The target was the Activator of Hsp90 ATPase-like protein from Bacteroidota, possibly a single domain of it.

Target sequence: METETKNYTFSFESSQTPQTIFETLIDVRKWWVGLFDEDIQGNSDILYEEFTFRAGDGIHYSRQQLNDLIHNQKVFWKVTESYHSFIEKTDEWTNTKFGFEISKEGDKSKVTFTHYGLVPKFECYNDCSSAWTQYLEILAEKLK

Starting nanobody, numbered sequentially rather than by an antibody scheme: EVQLVESGGGLVQAGGSLRLSCVASGIDLSNRMNAWYRQPPGNERDWVATIGNLFIVYADSVKGRFTVSRDNAKNTLYLQMNSLEPEDTATYYCWDMNTNIWGQGTLVTVSS

Co-folded model of the target and the binder:
């Protein structure tokens, strides 16, 4: 069925310029915070550099590398290491990728987040998708 | 209409305990992420604890003292607060992450 293999995605519109949007997105400290006492170390905004994300009491740990970047249009990170302490396949995020595409639509921009590999069969899917949606709804409001 | 209603707040002396409840209507709390937040007087709203489908996590400031639980049959989220300290004084809110709906809050005052 289509839904069993569909990657998590979330889209919103913004009245900000593609440059302003891009500058916000590439710095994960501006949007991937505020829900679980997140600790982010490293650089999300330098091509091929890595950052780590740790949330809660370590229930989520992941390491990401920026490796797909088109200025003002596209920013994607590859998950190079992951550990979710609450599931059996603790590293299921490893080798997935997530990020944003920005497209101009009239006098507004459309921002699309996709987590390639995050599909409903993942043990964490319900929790992970709920968390993504909340971070991204806050980001959408920030960039409206 | 989705609604979350907190109760159980009140005045308690330091070292005491309280149990807060959050009754949901219009949604089923099962298979959701729900959280407790608190807003100390004159301050920003702070995260306290989250219960997901597979996990429960706590802010460092409340670990070992607070316990979150959920009774799906009663559609109710609970926060058991033990060993209360004056800095726990705040209005406590429950929150459903999936709908982004907040309750109205219940005030907890911890006296020294």

All structures and effects on binding described here are a model's predictions, and none was measured.

## Design 1: Gly52Leu

The first replacement was Gly52Leu, and its predicted binding was weaker than that of the parent, the best design so far. Gly52, in the binder's CDR2, had only grazed the target's Asp127. With leucine there, the model could not place the binder reliably. The loop may have needed glycine's small size or its backbone freedom.

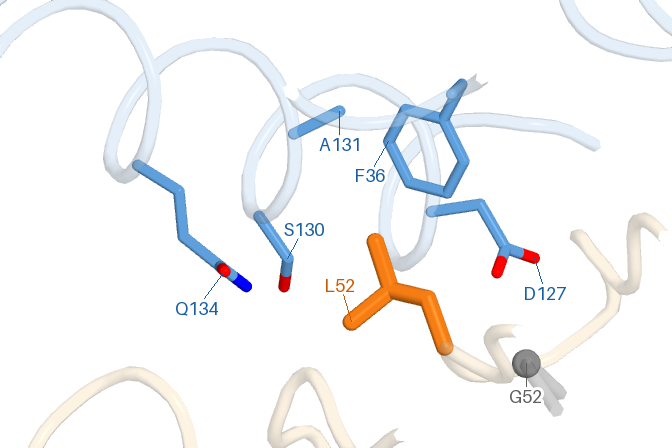
Gly52Leu near the target's Phe36, Asp127, Ser130, Ala131 and Gln134, with the old side chain in gray, the new one in orange and target residues in blue. These views use one predicted model apiece and draw its polar contacts as dashes; a bond that most other predictions lack is treated as absent in the text.

## Design 2: Val57Tyr

Relative to the parent, Val57Tyr was predicted to bind worse. The binder's Val57, also in CDR2, had rested against Gly56 and Ile59 in a target loop. The tyrosine variant had no dependable docked structure, which suggested that a large ring did not fit so close to that loop.

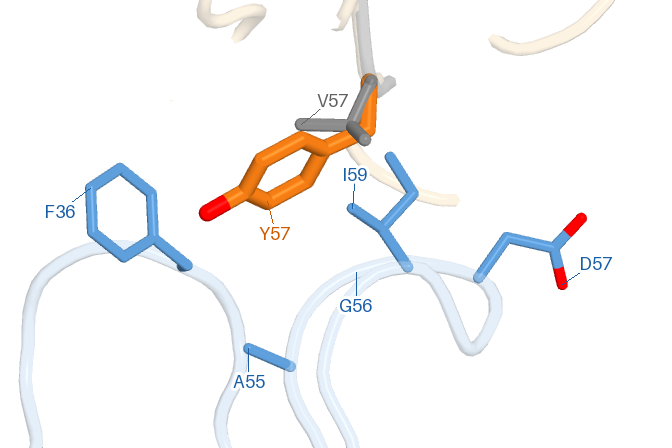
Val57Tyr beside the target's Phe36, Ala55, Gly56, Asp57 and Ile59.

## Design 3: Phe55Tyr

Given Phe55Tyr, the model expected diminished binding. In the parent, this CDR2 ring lay against the target's Ile59, Phe86 and Asp127. Tyrosine adds only a hydroxyl, yet the binding arrangement became uncertain. A polar group may have been costly beside the greasy Ile59 and Phe86, or there may have been no room for it.

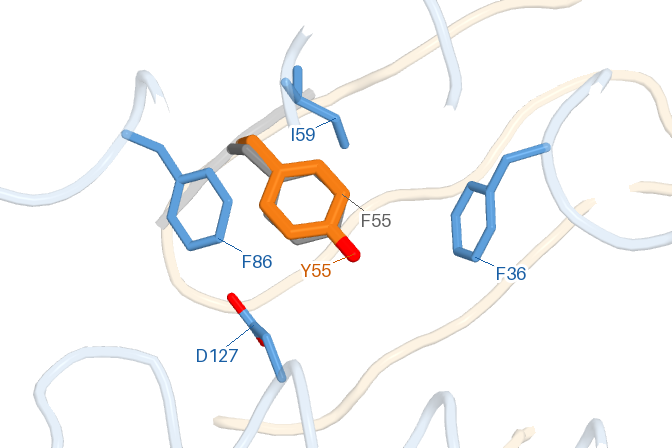
Phe55Tyr among the target's Phe36, Ile59, Phe86 and Asp127.

## Design 4: Trp95Ile

With Trp95Ile, the binder was predicted to outbind the parent. Trp95, in CDR3, had leaned on the target's Leu35 and Gln134, whereas isoleucine only brushed Gln134. The gains came elsewhere: the binder's framework Tyr37 formed a hydrogen bond to the backbone of target Leu35, and its Asn100 formed one to Gln134. Removing the bulky ring probably let these residues settle against the target. This design became the parent.

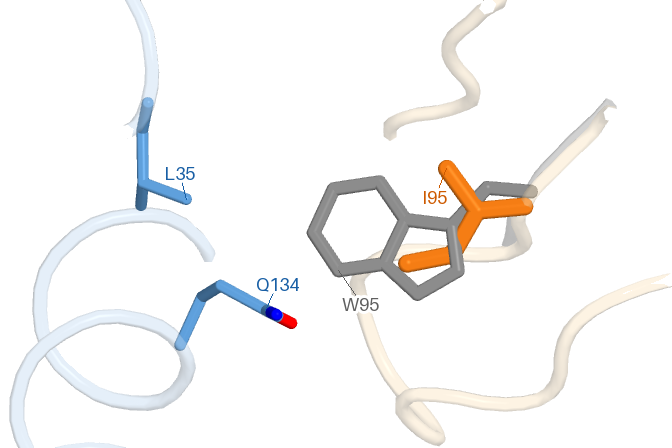
Trp95Ile with the target's Leu35 and Gln134.

## Design 5: Met97Glu

Next came Met97Glu, whose computed binding was weaker than the parent's. The CDR3 methionine had nestled against the target's Leu35, Phe36 and Gln134. Glutamate made only glancing contact with these and with Ser130. It probably gave up useful hydrophobic contact while bringing a charge to a patch with nothing to balance it.

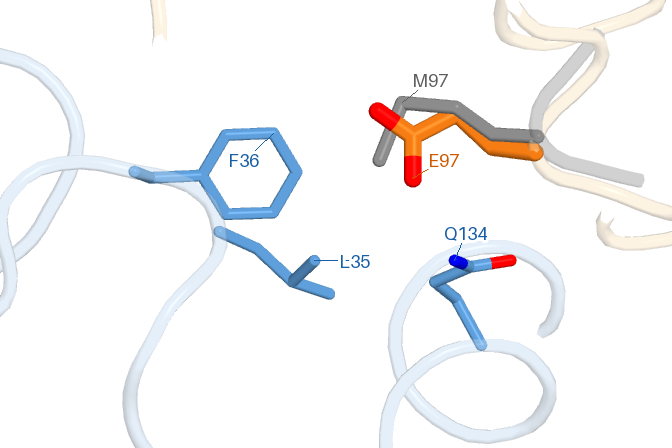
Met97Glu facing the target's Leu35, Phe36 and Gln134.

## Design 6: Met97Phe

Compared with the parent, Met97Phe was expected to bind better. Phenylalanine met the same target residues as methionine had: Leu35, Phe36 and Gln134. The advantage therefore seemed to lie in the fit, since a flat, rigid ring can cover a nonpolar patch well and has less flexibility to lose on binding. The replacement was kept, making Trp95Ile+Met97Phe the parent.

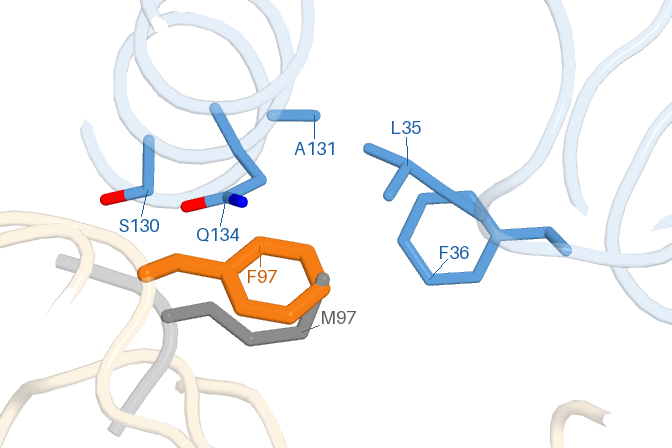
Met97Phe among the target's Leu35, Phe36, Ser130, Ala131 and Gln134.

## Design 7: Met33Lys

For Met33Lys, the model expected greatly diminished binding. Met33, in the binder's CDR1, had sat between the target's Phe36 and the helix carrying Asp127, Ser130 and Ala131. Lysine might in principle have paired with Asp127, but no trustworthy complex emerged. The cost of burying a charge in this snug spot probably outweighed any attraction.

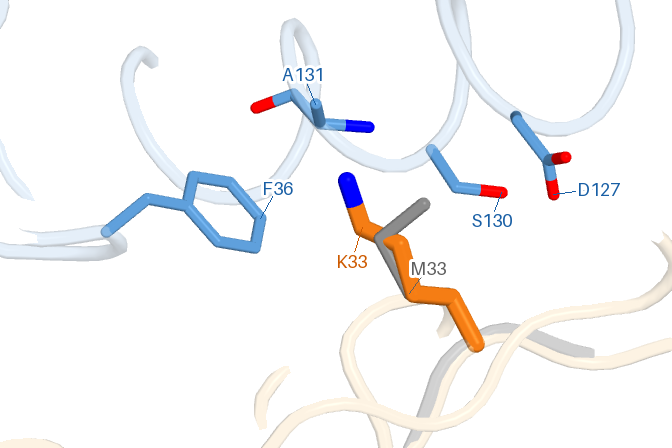
Met33Lys, laid onto the parent's pose, with the target's Phe36, Asp127, Ser130 and Ala131.

## Design 8: Leu54Ile

With Leu54Ile included, the binder was predicted to underperform the parent. Like leucine, isoleucine at this CDR2 position touched the target's Phe86 and kept a backbone hydrogen bond to Asp127. Farther away, the binder's framework Lys63 no longer lay against target Asp57. Branching closer to the backbone may have nudged the binder's position, though the local contacts did not explain the decline.

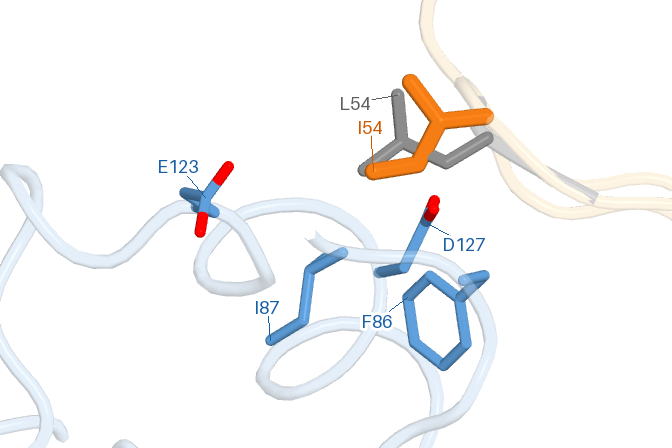
Leu54Ile near the target's Phe86, Ile87, Glu123 and Asp127.

## Design 9: Asn53Leu

The Asn53Leu variant had predicted binding on par with the parent's. Asn53, in CDR2, had hydrogen-bonded to the target's Asp127 through both its side chain and its backbone. Leucine kept the backbone bond and leaned on target Asn126 instead. Either the side-chain bond was worth little or the new contact made up for it. The parent kept its asparagine.

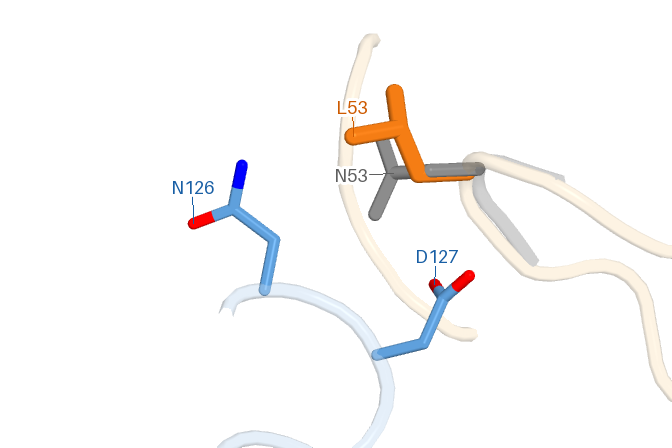
Asn53Leu beside the target's Asn126 and Asp127.

## Design 10: Asn100Gln

Relative to the parent, Asn100Gln was computed to bind worse. At this CDR3 position, both amides hydrogen-bonded to the target's Gln134 and touched Glu137. However, the binder's Tyr37 lost its close fit against target Leu35. Keeping the same hydrogen bond with a longer, more flexible side chain may have shifted the neighboring part of the interface.

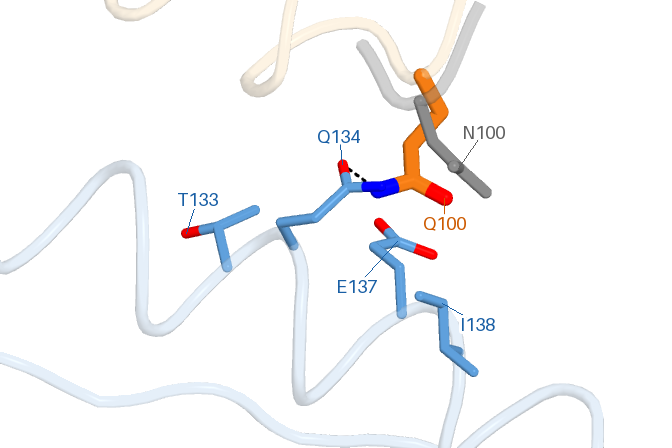
Asn100Gln along the target's Thr133, Gln134, Glu137 and Ile138.

## Design 11: Asn100His

Given Asn100His, the model expected essentially unaltered binding. Histidine preserved the hydrogen bond to the target's Gln134 and the contact with Glu137, and its ring also lay against Gln134 and Ile138. That extra contact brought no clear benefit, although it suggested that size alone had not been glutamine's problem. Asn100 stayed.

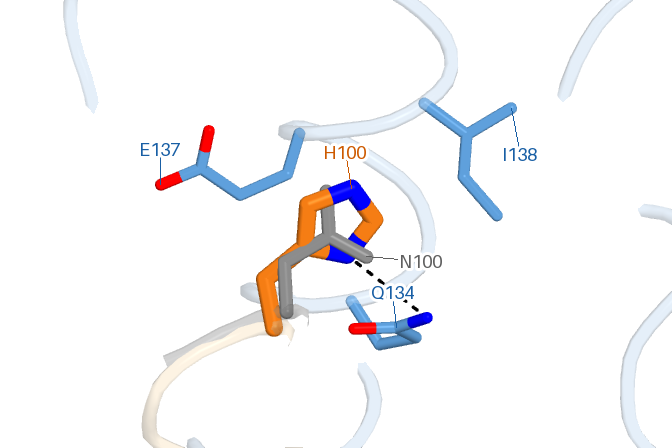
Asn100His with the target's Gln134, Glu137 and Ile138.

## Design 12: Phe97Tyr

Carrying Phe97Tyr, the binder was predicted to fall short of the parent. The ring still met the target's Leu35, Phe36 and Gln134. Meanwhile, the binder's Tyr37 gained a hydrogen bond to the backbone of target Gly34 and lost its snug contact with Leu35. Accommodating the added hydroxyl apparently rearranged this corner, and the new bond did not seem to repay the cost.

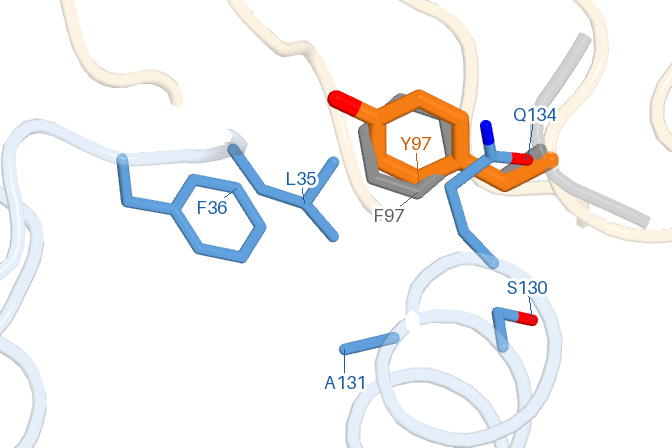
Phe97Tyr among the target's Leu35, Phe36, Ser130, Ala131 and Gln134.

## Design 13: Phe97Lys

The next replacement was Phe97Lys, and its modelled binding was far weaker than the parent's. Without the ring that had covered the target's Leu35, Phe36 and Gln134, the model found no convincing way to dock the binder. Together with the glutamate and tyrosine variants, this pointed to a site that preferred a fully nonpolar side chain and disliked charge of either sign.

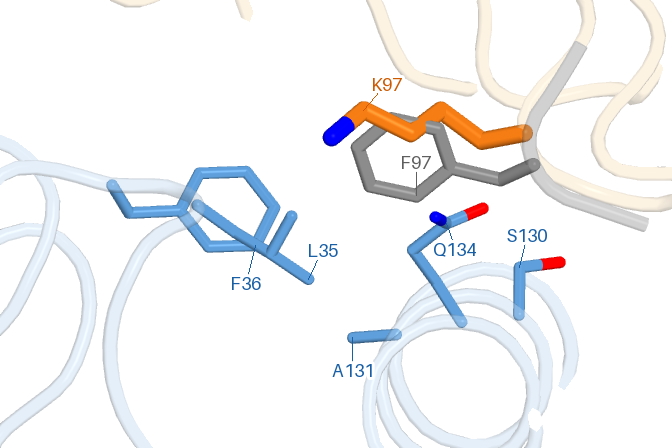
Phe97Lys with the target's Leu35, Phe36, Ser130, Ala131 and Gln134.

## Design 14: Val57Ile

Compared with the parent, Val57Ile was predicted to bind about the same. Valine had touched the target's Gly56 and Ile59, while isoleucine reached Phe36, Asp57 and Ile59. At the same time, the binder's Lys63 slipped out of close contact with target Asp57. The gains and losses may have cancelled, and the parent was unchanged.

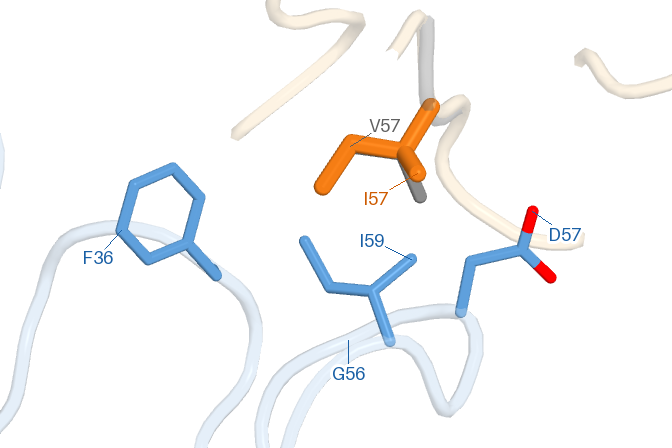
Val57Ile beside the target's Phe36, Gly56, Asp57 and Ile59.

## Design 15: Leu54Phe

With Leu54Phe, the model expected reduced binding. The ring kept leucine's contact with the target's Phe86 and extended to Ile87, but the backbone hydrogen bond to Asp127 disappeared. The binder's Met33 also drew away from target Ala131, as did its Lys63 from target Asp57. As with isoleucine, departing from leucine's shape seemed to disturb contacts well beyond the position itself.

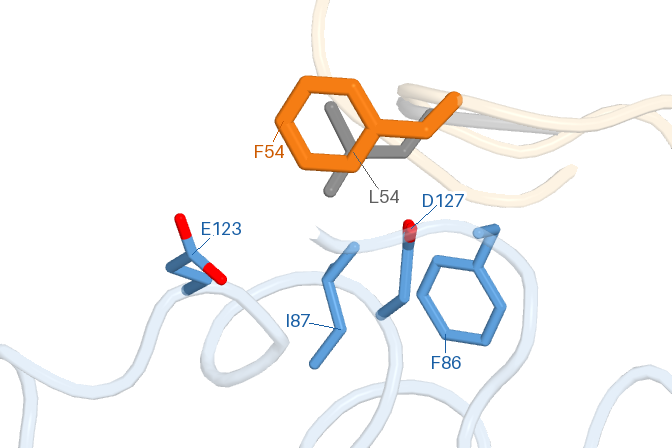
Leu54Phe near the target's Phe86, Ile87, Glu123 and Asp127.

## Design 16: Val57Ala

With Val57Ala in place, the binder was predicted to outbind the parent by a wide margin. Where valine had met the target's Gly56 and Ile59, alanine met Asp57 and Ile59. The binder's neighboring Tyr58 gained a backbone hydrogen bond to target Asp57, and the binder's Asp60 was no longer close to that same negative charge. The smaller side chain probably let this stretch sit more favorably against the target loop, in a way that valine, isoleucine and tyrosine had not allowed. The replacement was kept.

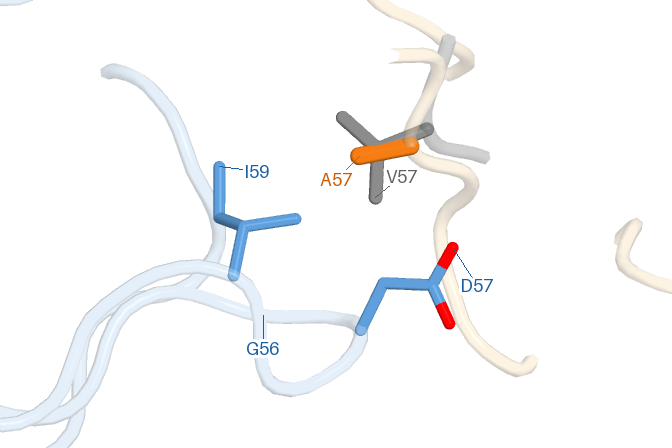
Val57Ala against the target's Gly56, Asp57 and Ile59.

## What the predictions favored

The best design overall was Val57Ala+Trp95Ile+Met97Phe. Its interface was modelled with confidence, and its predicted binding was far better than that of the starting nanobody.

Final sequence: EVQLVESGGGLVQAGGSLRLSCVASGIDLSNRMNAWYRQPPGNERDWVATIGNLFIAYADSVKGRFTVSRDNAKNTLYLQMNSLEPEDTATYYCIDFNTNIWGQGTLVTVSS

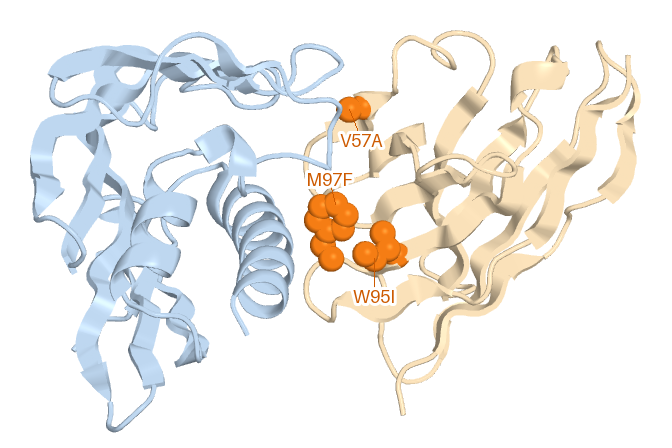
The final complex, with the target in pale blue, the binder in pale orange and the side chains that differ from the start as orange spheres.

The predictions favored nonpolar side chains between the target's Leu35 and Phe36 and the helix running through Asp127, Ser130, Ala131 and Gln134. Phenylalanine was the best residue tried at binder position 97, and methionine far outdid lysine at 33. The binder's Trp47 and Thr50 also lay against Phe36, though neither was varied. Around the target's Ile59 and Phe86, the model preferred the binder's original Leu54 and Phe55, even over close relatives.

Hydrogen bonds and a salt bridge surrounded this core. The backbone of binder residues 53 and 54 bonded to target Asp127, while the binder's Tyr37 reached the Leu35 backbone, its Asn98 reached Ser130 and its Asn100 reached Gln134. Target Asp57 took a backbone bond from the binder's Tyr58 and a salt bridge from its Lys63. There was some latitude here, as leucine at binder position 53 and histidine at 100 were tolerated, though glutamine at 100 was not.

Elsewhere the predictions favored leaving room, with glycine at binder position 52, alanine at 57 and isoleucine rather than tryptophan at 95. The last two appeared to help by letting other residues form hydrogen bonds. The things to avoid, by these predictions, were bulk at those three positions, charge at 33 or 97, an added hydroxyl on the rings at 55 or 97, and probably an acidic side chain close to the target's Asp57.